Biochemist: The target is a carbohydrate-binding module family 35 protein from Cylindrobasidium torrendii FP15055 ss-10.

Target sequence: MLLAFVWRAAAIVENRTIDNRNGDSHTFAIPVYRPGNVWHGKGCTTCAISPDENKAYDGTWSAATYRPNRMSSLNISFSFEGTSLWVFFILENGQKPGITENTAVSFTIDGNPDGNFVHLPEAGKGLQYNALVYSRTGLRQGQHDFLIDTTGDQEAWVNFDYAIYT

Starting minibinder: QKLSKKFKKLEKKLKKLFKNFQENYEELQENIKKAGLSEEEAEELAKHFMAKQMAYFQRRMKKLIKKALKQ

Backbone model:
């Protein structure tokens, strides 16, 4: 019964997702991560923060720490065709000394600033999955370029999991 | 006895996998509610999330079954 329900549900829904590692379900395009050598996902043995692959969307994530003394920006970019976009992160709530656990990003669509997101760790909570950090509807129908970035003089942890567009 | 023990171990792992899937979906729905999205937006997000996560759930189930049969 459960297995039949699962397969029936999957068969009736068109995929319009952008996975951090597997890319766009429709176009297969992979998001661009900069700097390229600082992003880590499943299997990172040196990472201080390790999400549960059983809870992460599609069992994957791409995470990095913005460090202003080592880079001028930390960013993710991708394109999509549609009128709406929703972006989901994994957020950390640890209180470990020396570990960067806050998240701060700004959003740009088609070269125009379109908000920001800040999360400060909340004591007593674990990792938060499926965290909606960006929501936009009412875009003109067409191709859009999207940028998620962190700059400035403060460290920030960024964990992109997936996006949904229509 | 040995076969029955293998089936019980597999059943326990599958129940845990399903429970994790249910909790993950409930978390998404709570986050959507907190964000104040329209019902139309919530329906779209749920559809896309369900389709992708069901495929992942299916792959994890197949791995567990294959491992149990191989032993």
């Amino acid at each position: 019964m459960l297995l039949a329900f699962v397969w029936r549900a999957a068969a009736i829904v068109e995929n319009r997702t952008i996975d951090n590692r597997n890319g766009d379900s429709h176009t297969f395009a992979i998001p661009v991560y900069r700097p390229g050598n600082v992003w880590h996902g499943k299997g990172c043995t040196t990472c201080a923060i390790s999400p549960d692959e059983n809870k992460a969307y599609d069992g994957t994530w791409s995470a990095a720490t913005y460090r202003p003394n080592r880079m001028s920006s930390l960013n993710i970019s991708f394109s999509f065709e549609g009128t709406s976009l929703w972006v989901f992160f994994i957020l950390e709530n640890g209180q470990k000394p020396g570990i960067t656990e806050n998240t701060a990003v700004s959003f740009t669509i088609d070269g125009n600033p379109d908000g920001n997101f800040v999360h400060l760790p909340e004591a007593g909570k674990g990792l938060q999955y499926n965290a909606l950090v960006y929501s936009r509807t009412g875009l003109r129908q067409g191709q859009h370029d999207f940028l998620i970035d962190t700059t400035g003089d403060q460290e920030a942890w960024v964990n992109f999991d997936y996006a949904i567009y229509t | 006895q040995k076969l029955s023990k293998k089936f019980k171990k597999l059943e326990k792992k599958l129940k845990k996998l399903f429970k994790n899937f249910q909790e993950n979906y409930e978390e998404l729905q709570e986050n959507i509610k907190k964000a104040g999205l329209s019902e139309e937006e919530a329906e779209e997000l749920a559809k896309h999330f369900m389709a992708k996560q069901m495929a992942y759930f299916q792959r994890r189930m197949k791995k567990l079954i294959k491992k149990a049969l191989k032993q």

Structural biologist: Every structure and outcome here is computed, and none reflects a measured affinity.

Biochemist: True or false: with K52A and Y56S, the binder holds the target less well than the starting design.

Structural biologist: False; predicted binding is far better, and this becomes the current lead. Lys52 gives up a salt bridge to target Asp58, while Ala52 nestles against target Tyr57 and Ile164. Ser56 hydrogen-bonds to Asp58, which the tyrosine lay against. The pose shifts, bringing binder Phe18 and Phe21 onto target Leu3. Smaller side chains probably let the second helix settle closer, though neither mutation can be credited alone.

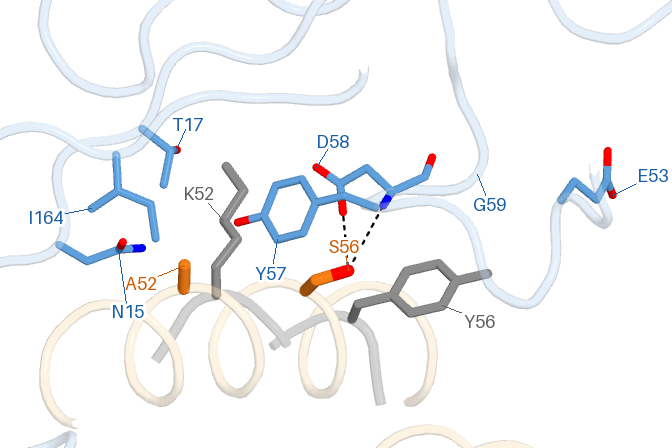
Close-up of K52A and Y56S near target Tyr57, Asp58 and Ile164, with old side chains gray, new ones orange and target residues blue. These views use one predicted model apiece and draw its polar contacts as dashes; the description keeps to bonds found in a majority of the models.

Biochemist: Following F21Y and K34R, how does the binder compare with the current lead?

Structural biologist: It is predicted to bind comparably, so neither is kept. Tyr21 loses the phenylalanine's hydrophobic contact with target Leu3 and Val6, apparently at little cost. Arg34, like the lysine, leaves a positive charge near target Lys125.

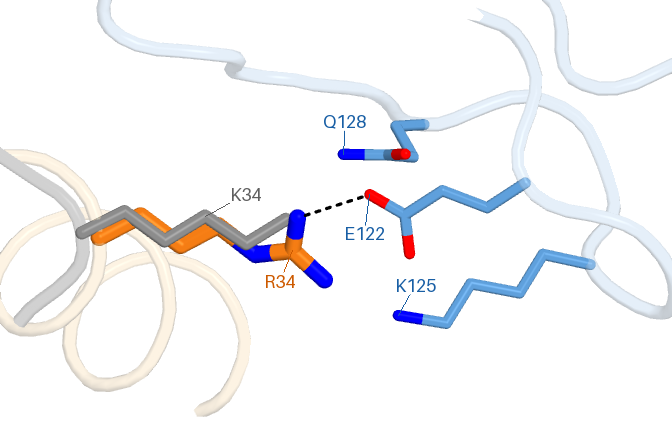
Close-up of K34R with target Glu122, Lys125 and Gln128.

Biochemist: Say whether Q58D with R59E hurts or helps binding.

Structural biologist: Neither, in the predictions, and the lead stands. Gln58 only grazes target Trp7, and Asp58 of the variant has no lasting partner. Glu59 forfeits the arginine's hydrogen bond to target Tyr57 and salt bridge to target Asp58, so those links look dispensable.

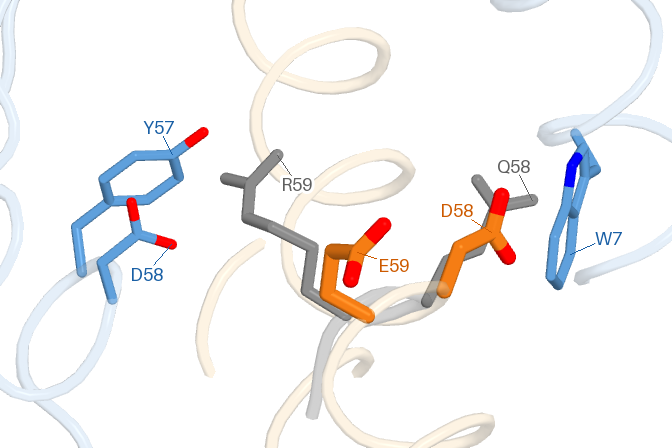
Close-up of Q58D and R59E with target Trp7, Tyr57 and Asp58.

Biochemist: Are F21M and A51P likely to hurt the interaction?

Structural biologist: No, the modelled interaction stays about the same, and the lead is unchanged. Met21 also lets go of target Leu3 and Val6. Pro51 keeps the alanine's contact with target Val13 but loses Ala10. Proline often disturbs a helix, yet no clear penalty appears.

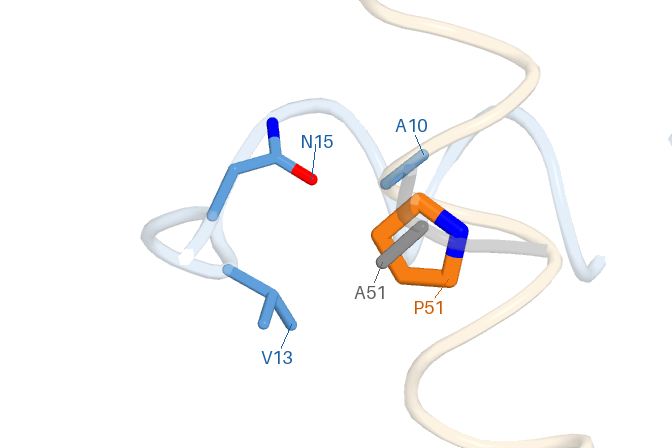
Close-up of A51P with target Ala10, Val13 and Asn15.

Biochemist: What happens when the binder carries A51T and A52L?

Structural biologist: Predicted binding deteriorates, so both are dropped. Thr51 trades target Ala10 and Val13 for Asn15. Leu52 adds contacts with target Thr17 and Tyr162 but loses the backbone hydrogen bond to Tyr57, and binder Gln53 loses its bond to Tyr162. The added bulk may prop the helix away from the surface.

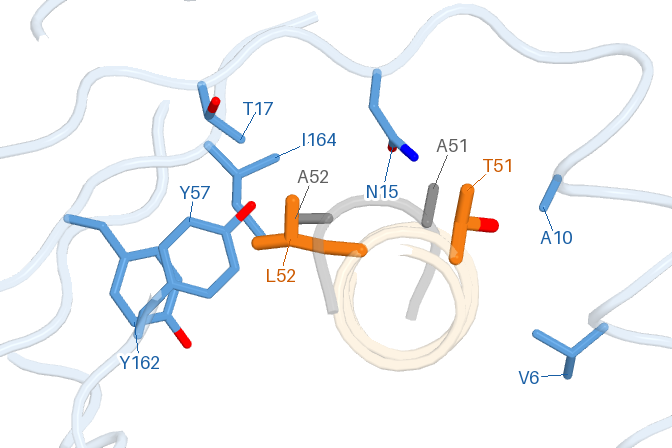
Close-up of A51T and A52L with target Ala10, Asn15, Thr17, Tyr57, Tyr162 and Ile164.

Biochemist: Does the L37F, R59Q variant weaken or strengthen the association?

Structural biologist: It weakens it greatly in the prediction and is set aside. Phe37, in the binder's loop, rests on target Leu132, which the leucine only brushes. Gln59 loses the links to target Tyr57 and Asp58, and distant contacts with target Leu3, Val6 and Val13 disappear. Since Glu59 loses the same links harmlessly, I suspect the bulky ring, though it isn't tested alone.

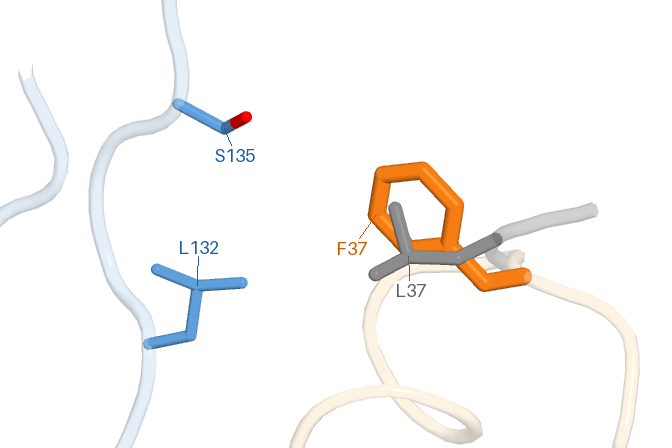
Close-up of L37F near target Leu132 and Ser135, with the old binder laid onto the new pose.

Biochemist: True or false: with N20A, the binder no longer binds as well as the current lead.

Structural biologist: False; it is predicted to bind better and becomes the lead. Asn20, in the first helix, hydrogen-bonds to the backbone of target Asn54, whereas Ala20 lies against Asn54 and Lys55. Binder Asn24 gains a hydrogen bond to the Lys55 backbone, and binder Glu27 a salt bridge to its side chain. A small, helix-friendly residue seems to fit this target loop better.

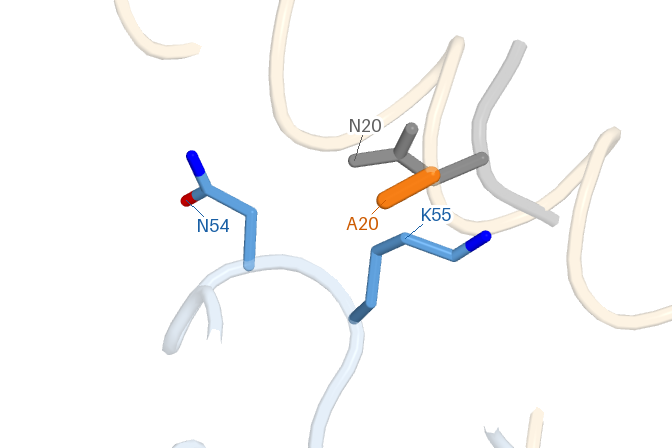
Close-up of N20A with target Asn54 and Lys55.

Biochemist: How does the binder compare after E23M and A52E?

Structural biologist: Its computed binding is far worse, so we keep the lead. Met23 still touches target Lys55 but cannot form the glutamate's salt bridge. Glu52 hydrogen-bonds to target Asn15 and Tyr57, yet puts a charge beside hydrophobic Ile164, where shedding water is probably costly. Either mutation could contribute.

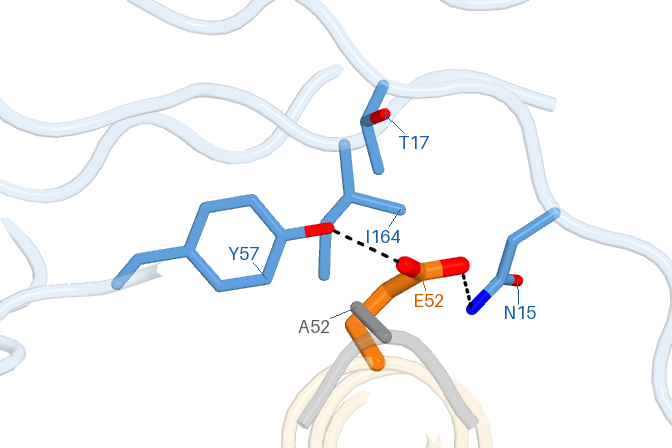
Close-up of A52E with target Asn15, Thr17, Tyr57 and Ile164.

Biochemist: Do L14F and H48L hurt or help?

Structural biologist: Neither; predicted binding is level, and the lead stays. Binder position 14 makes no persistent contact with either side chain. Leu48 keeps the histidine's contacts with target Trp86 and Thr166 and exchanges Val13 for Ile164, apparently an even trade.

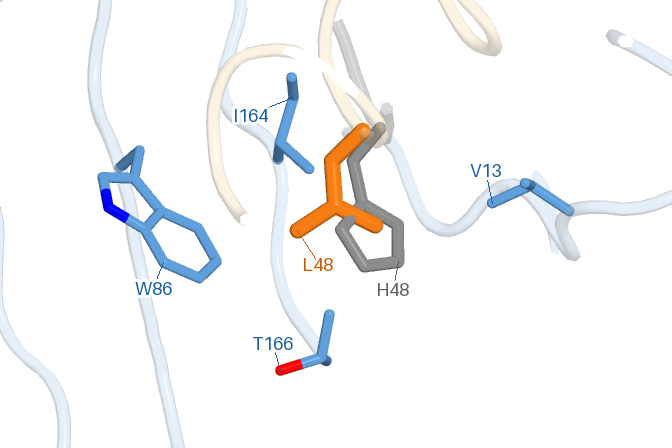
Close-up of H48L with target Val13, Trp86, Ile164 and Thr166.

Biochemist: Should I expect E44L with S56R to harm the interaction?

Structural biologist: Yes, the predicted harm is large, and both are discarded. Leu44 lies against target Trp86 much as the glutamate does. Arg56 loses the serine's hydrogen bonds to target Asp58 and reaches the backbone of Asn54 and Ala56, where binder Arg60 loses its own bonds. The long side chain plausibly displaces its neighbour, though Leu44 may share responsibility.

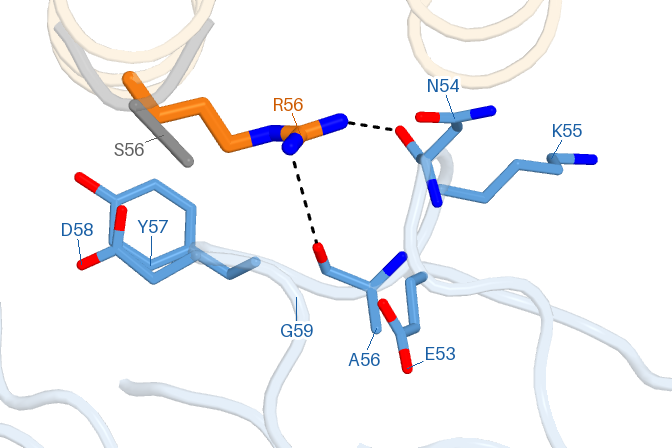
Close-up of S56R with the target loop from Glu53 to Gly59.

Biochemist: What becomes of binding with A52E and A55S?

Structural biologist: It is predicted to deteriorate, so the lead holds. Glu52 again bonds to target Asn15 and Tyr57 while sitting beside Ile164. Ser55 loses only the alanine's faint contact with Asn15. Both variants carrying Glu52 fare worse, which suggests its hydrogen bonds don't repay its size and charge.

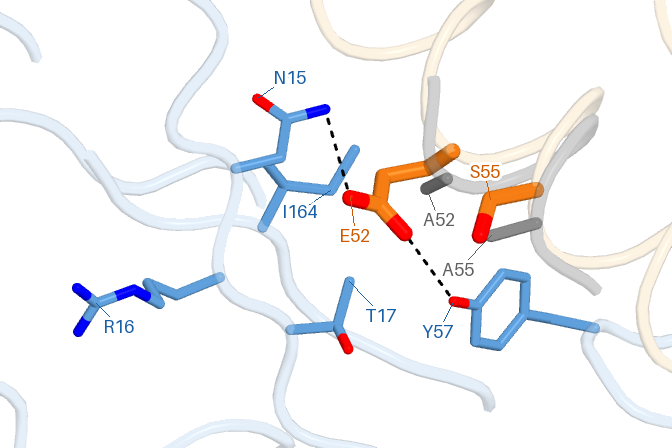
Close-up of A52E and A55S with target Asn15, Thr17, Tyr57 and Ile164.

Biochemist: Does the Q29M, R60K variant weaken or strengthen the association?

Structural biologist: It does neither in the model and isn't adopted. Binder position 29 stays out of the interface. Lys60 reproduces the arginine's hydrogen bonds to the backbone of target Glu53, Asn54 and Ala56, so either long, positive donor seems to serve.

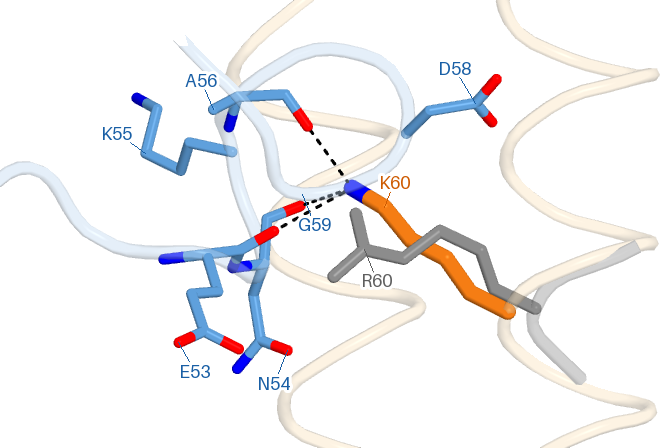
Close-up of R60K with target Glu53, Asn54, Ala56 and Asp58.

Biochemist: True or false: K63R leaves the binder poorer than the current lead.

Structural biologist: False; it is expected to bind just as well, and Lys63 stays. The charge is conserved, and neither side chain engages the target consistently.

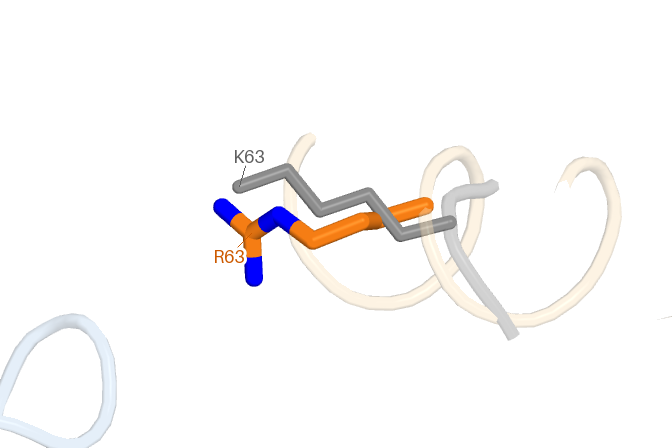
Close-up of K63R, with no target residue near enough to be drawn.

Biochemist: Following S56D, how does the binder compare?

Structural biologist: Predicted binding is comparable, and we retain serine. Asp56 still touches target Tyr57 and bonds to the backbone of target Asp58. It does bring like charges together, and binder Ala52 loses its bond to Tyr57. That this is tolerated suggests size matters more here than charge.

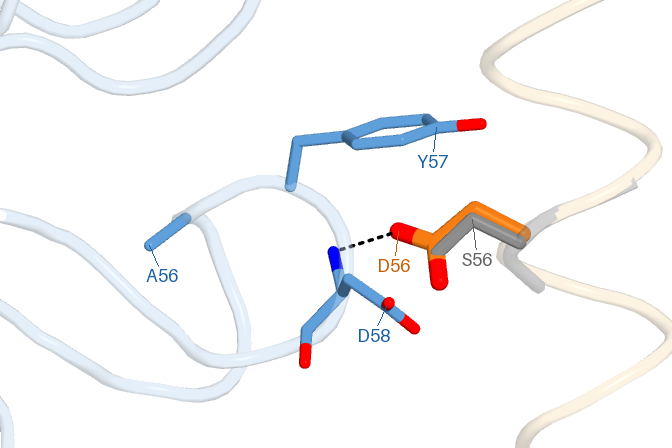
Close-up of S56D with target Ala56, Tyr57 and Asp58.

Biochemist: Say whether H48L together with F49N hurts or helps.

Structural biologist: It helps predicted binding, and this becomes the lead. Leu48 keeps the histidine's contacts with target Val13, Trp86 and Thr166 and adds Ile164. Phe49 lies against target Phe88 and Asn130, whereas Asn49 hydrogen-bonds to Tyr162 and touches Ile164. Binder Glu41 gains a bond to Trp86, and binder Glu27 swaps its salt bridge for a bond to the target's Tyr129 backbone. H48L makes no difference alongside L14F, so Asn49 probably drives the gain, perhaps needing the leucine beside it.

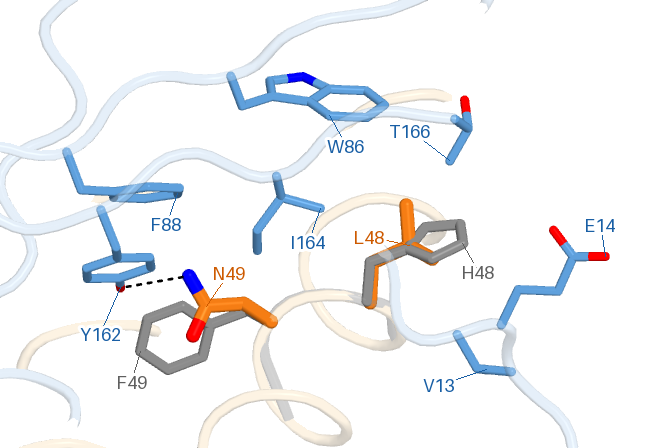
Close-up of H48L and F49N with target Val13, Trp86, Phe88, Tyr162, Ile164 and Thr166.

Biochemist: Is A51W likely to hurt the interaction?

Structural biologist: No, it is predicted to stay about the same, and alanine remains. Ala51 sits against target Ala10 and Val13, while Trp51 only skims Val13 and Asn15. The ring seems to find no pocket to fill.

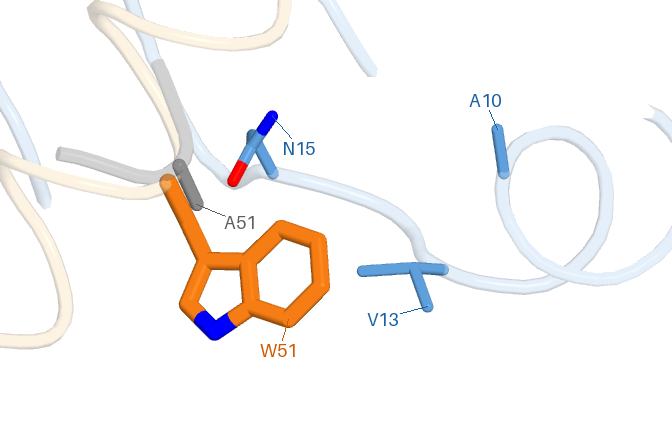
Close-up of A51W with target Ala10, Val13 and Asn15.

Biochemist: Which design is best overall?

Structural biologist: The one carrying N20A, H48L, F49N, K52A and Y56S. It has a confidently modelled interface and is predicted to bind far better than the start.

Final sequence: QKLSKKFKKLEKKLKKLFKAFQENYEELQENIKKAGLSEEEAEELAKLNMAAQMASFQRRMKKLIKKALKQ

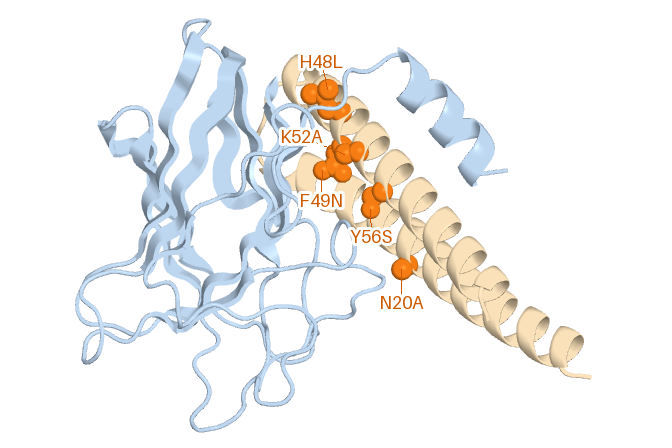
The final complex, with the target pale blue, the binder pale orange and side chains that differ from the start as orange spheres.

Biochemist: What does this target want from a binder?

Structural biologist: The predictions favor small side chains facing the target's loop from Asn54 to Asp58: alanine at binder positions 20 and 52, and serine or aspartate at 56, with arginine or lysine at 60 bonding to the loop's backbone. Binder Leu45 and Leu48 cover the hydrophobic patch around target Trp86, and Asn49 beside them supplies a hydrogen bond to target Tyr162. Binder Glu23, Asn24, Glu27, Asn31, Glu41 and Gln53 provide further polar links, though none is tested alone.

Binder positions 21, 51, 58 and 59 look more forgiving. The predictions argue against large side chains at 52 and 56, and more tentatively against phenylalanine at 37 or losing the charge at 23, although each of those comes paired with another mutation. Here a close fit appears to matter more than extra contacts from a bigger residue.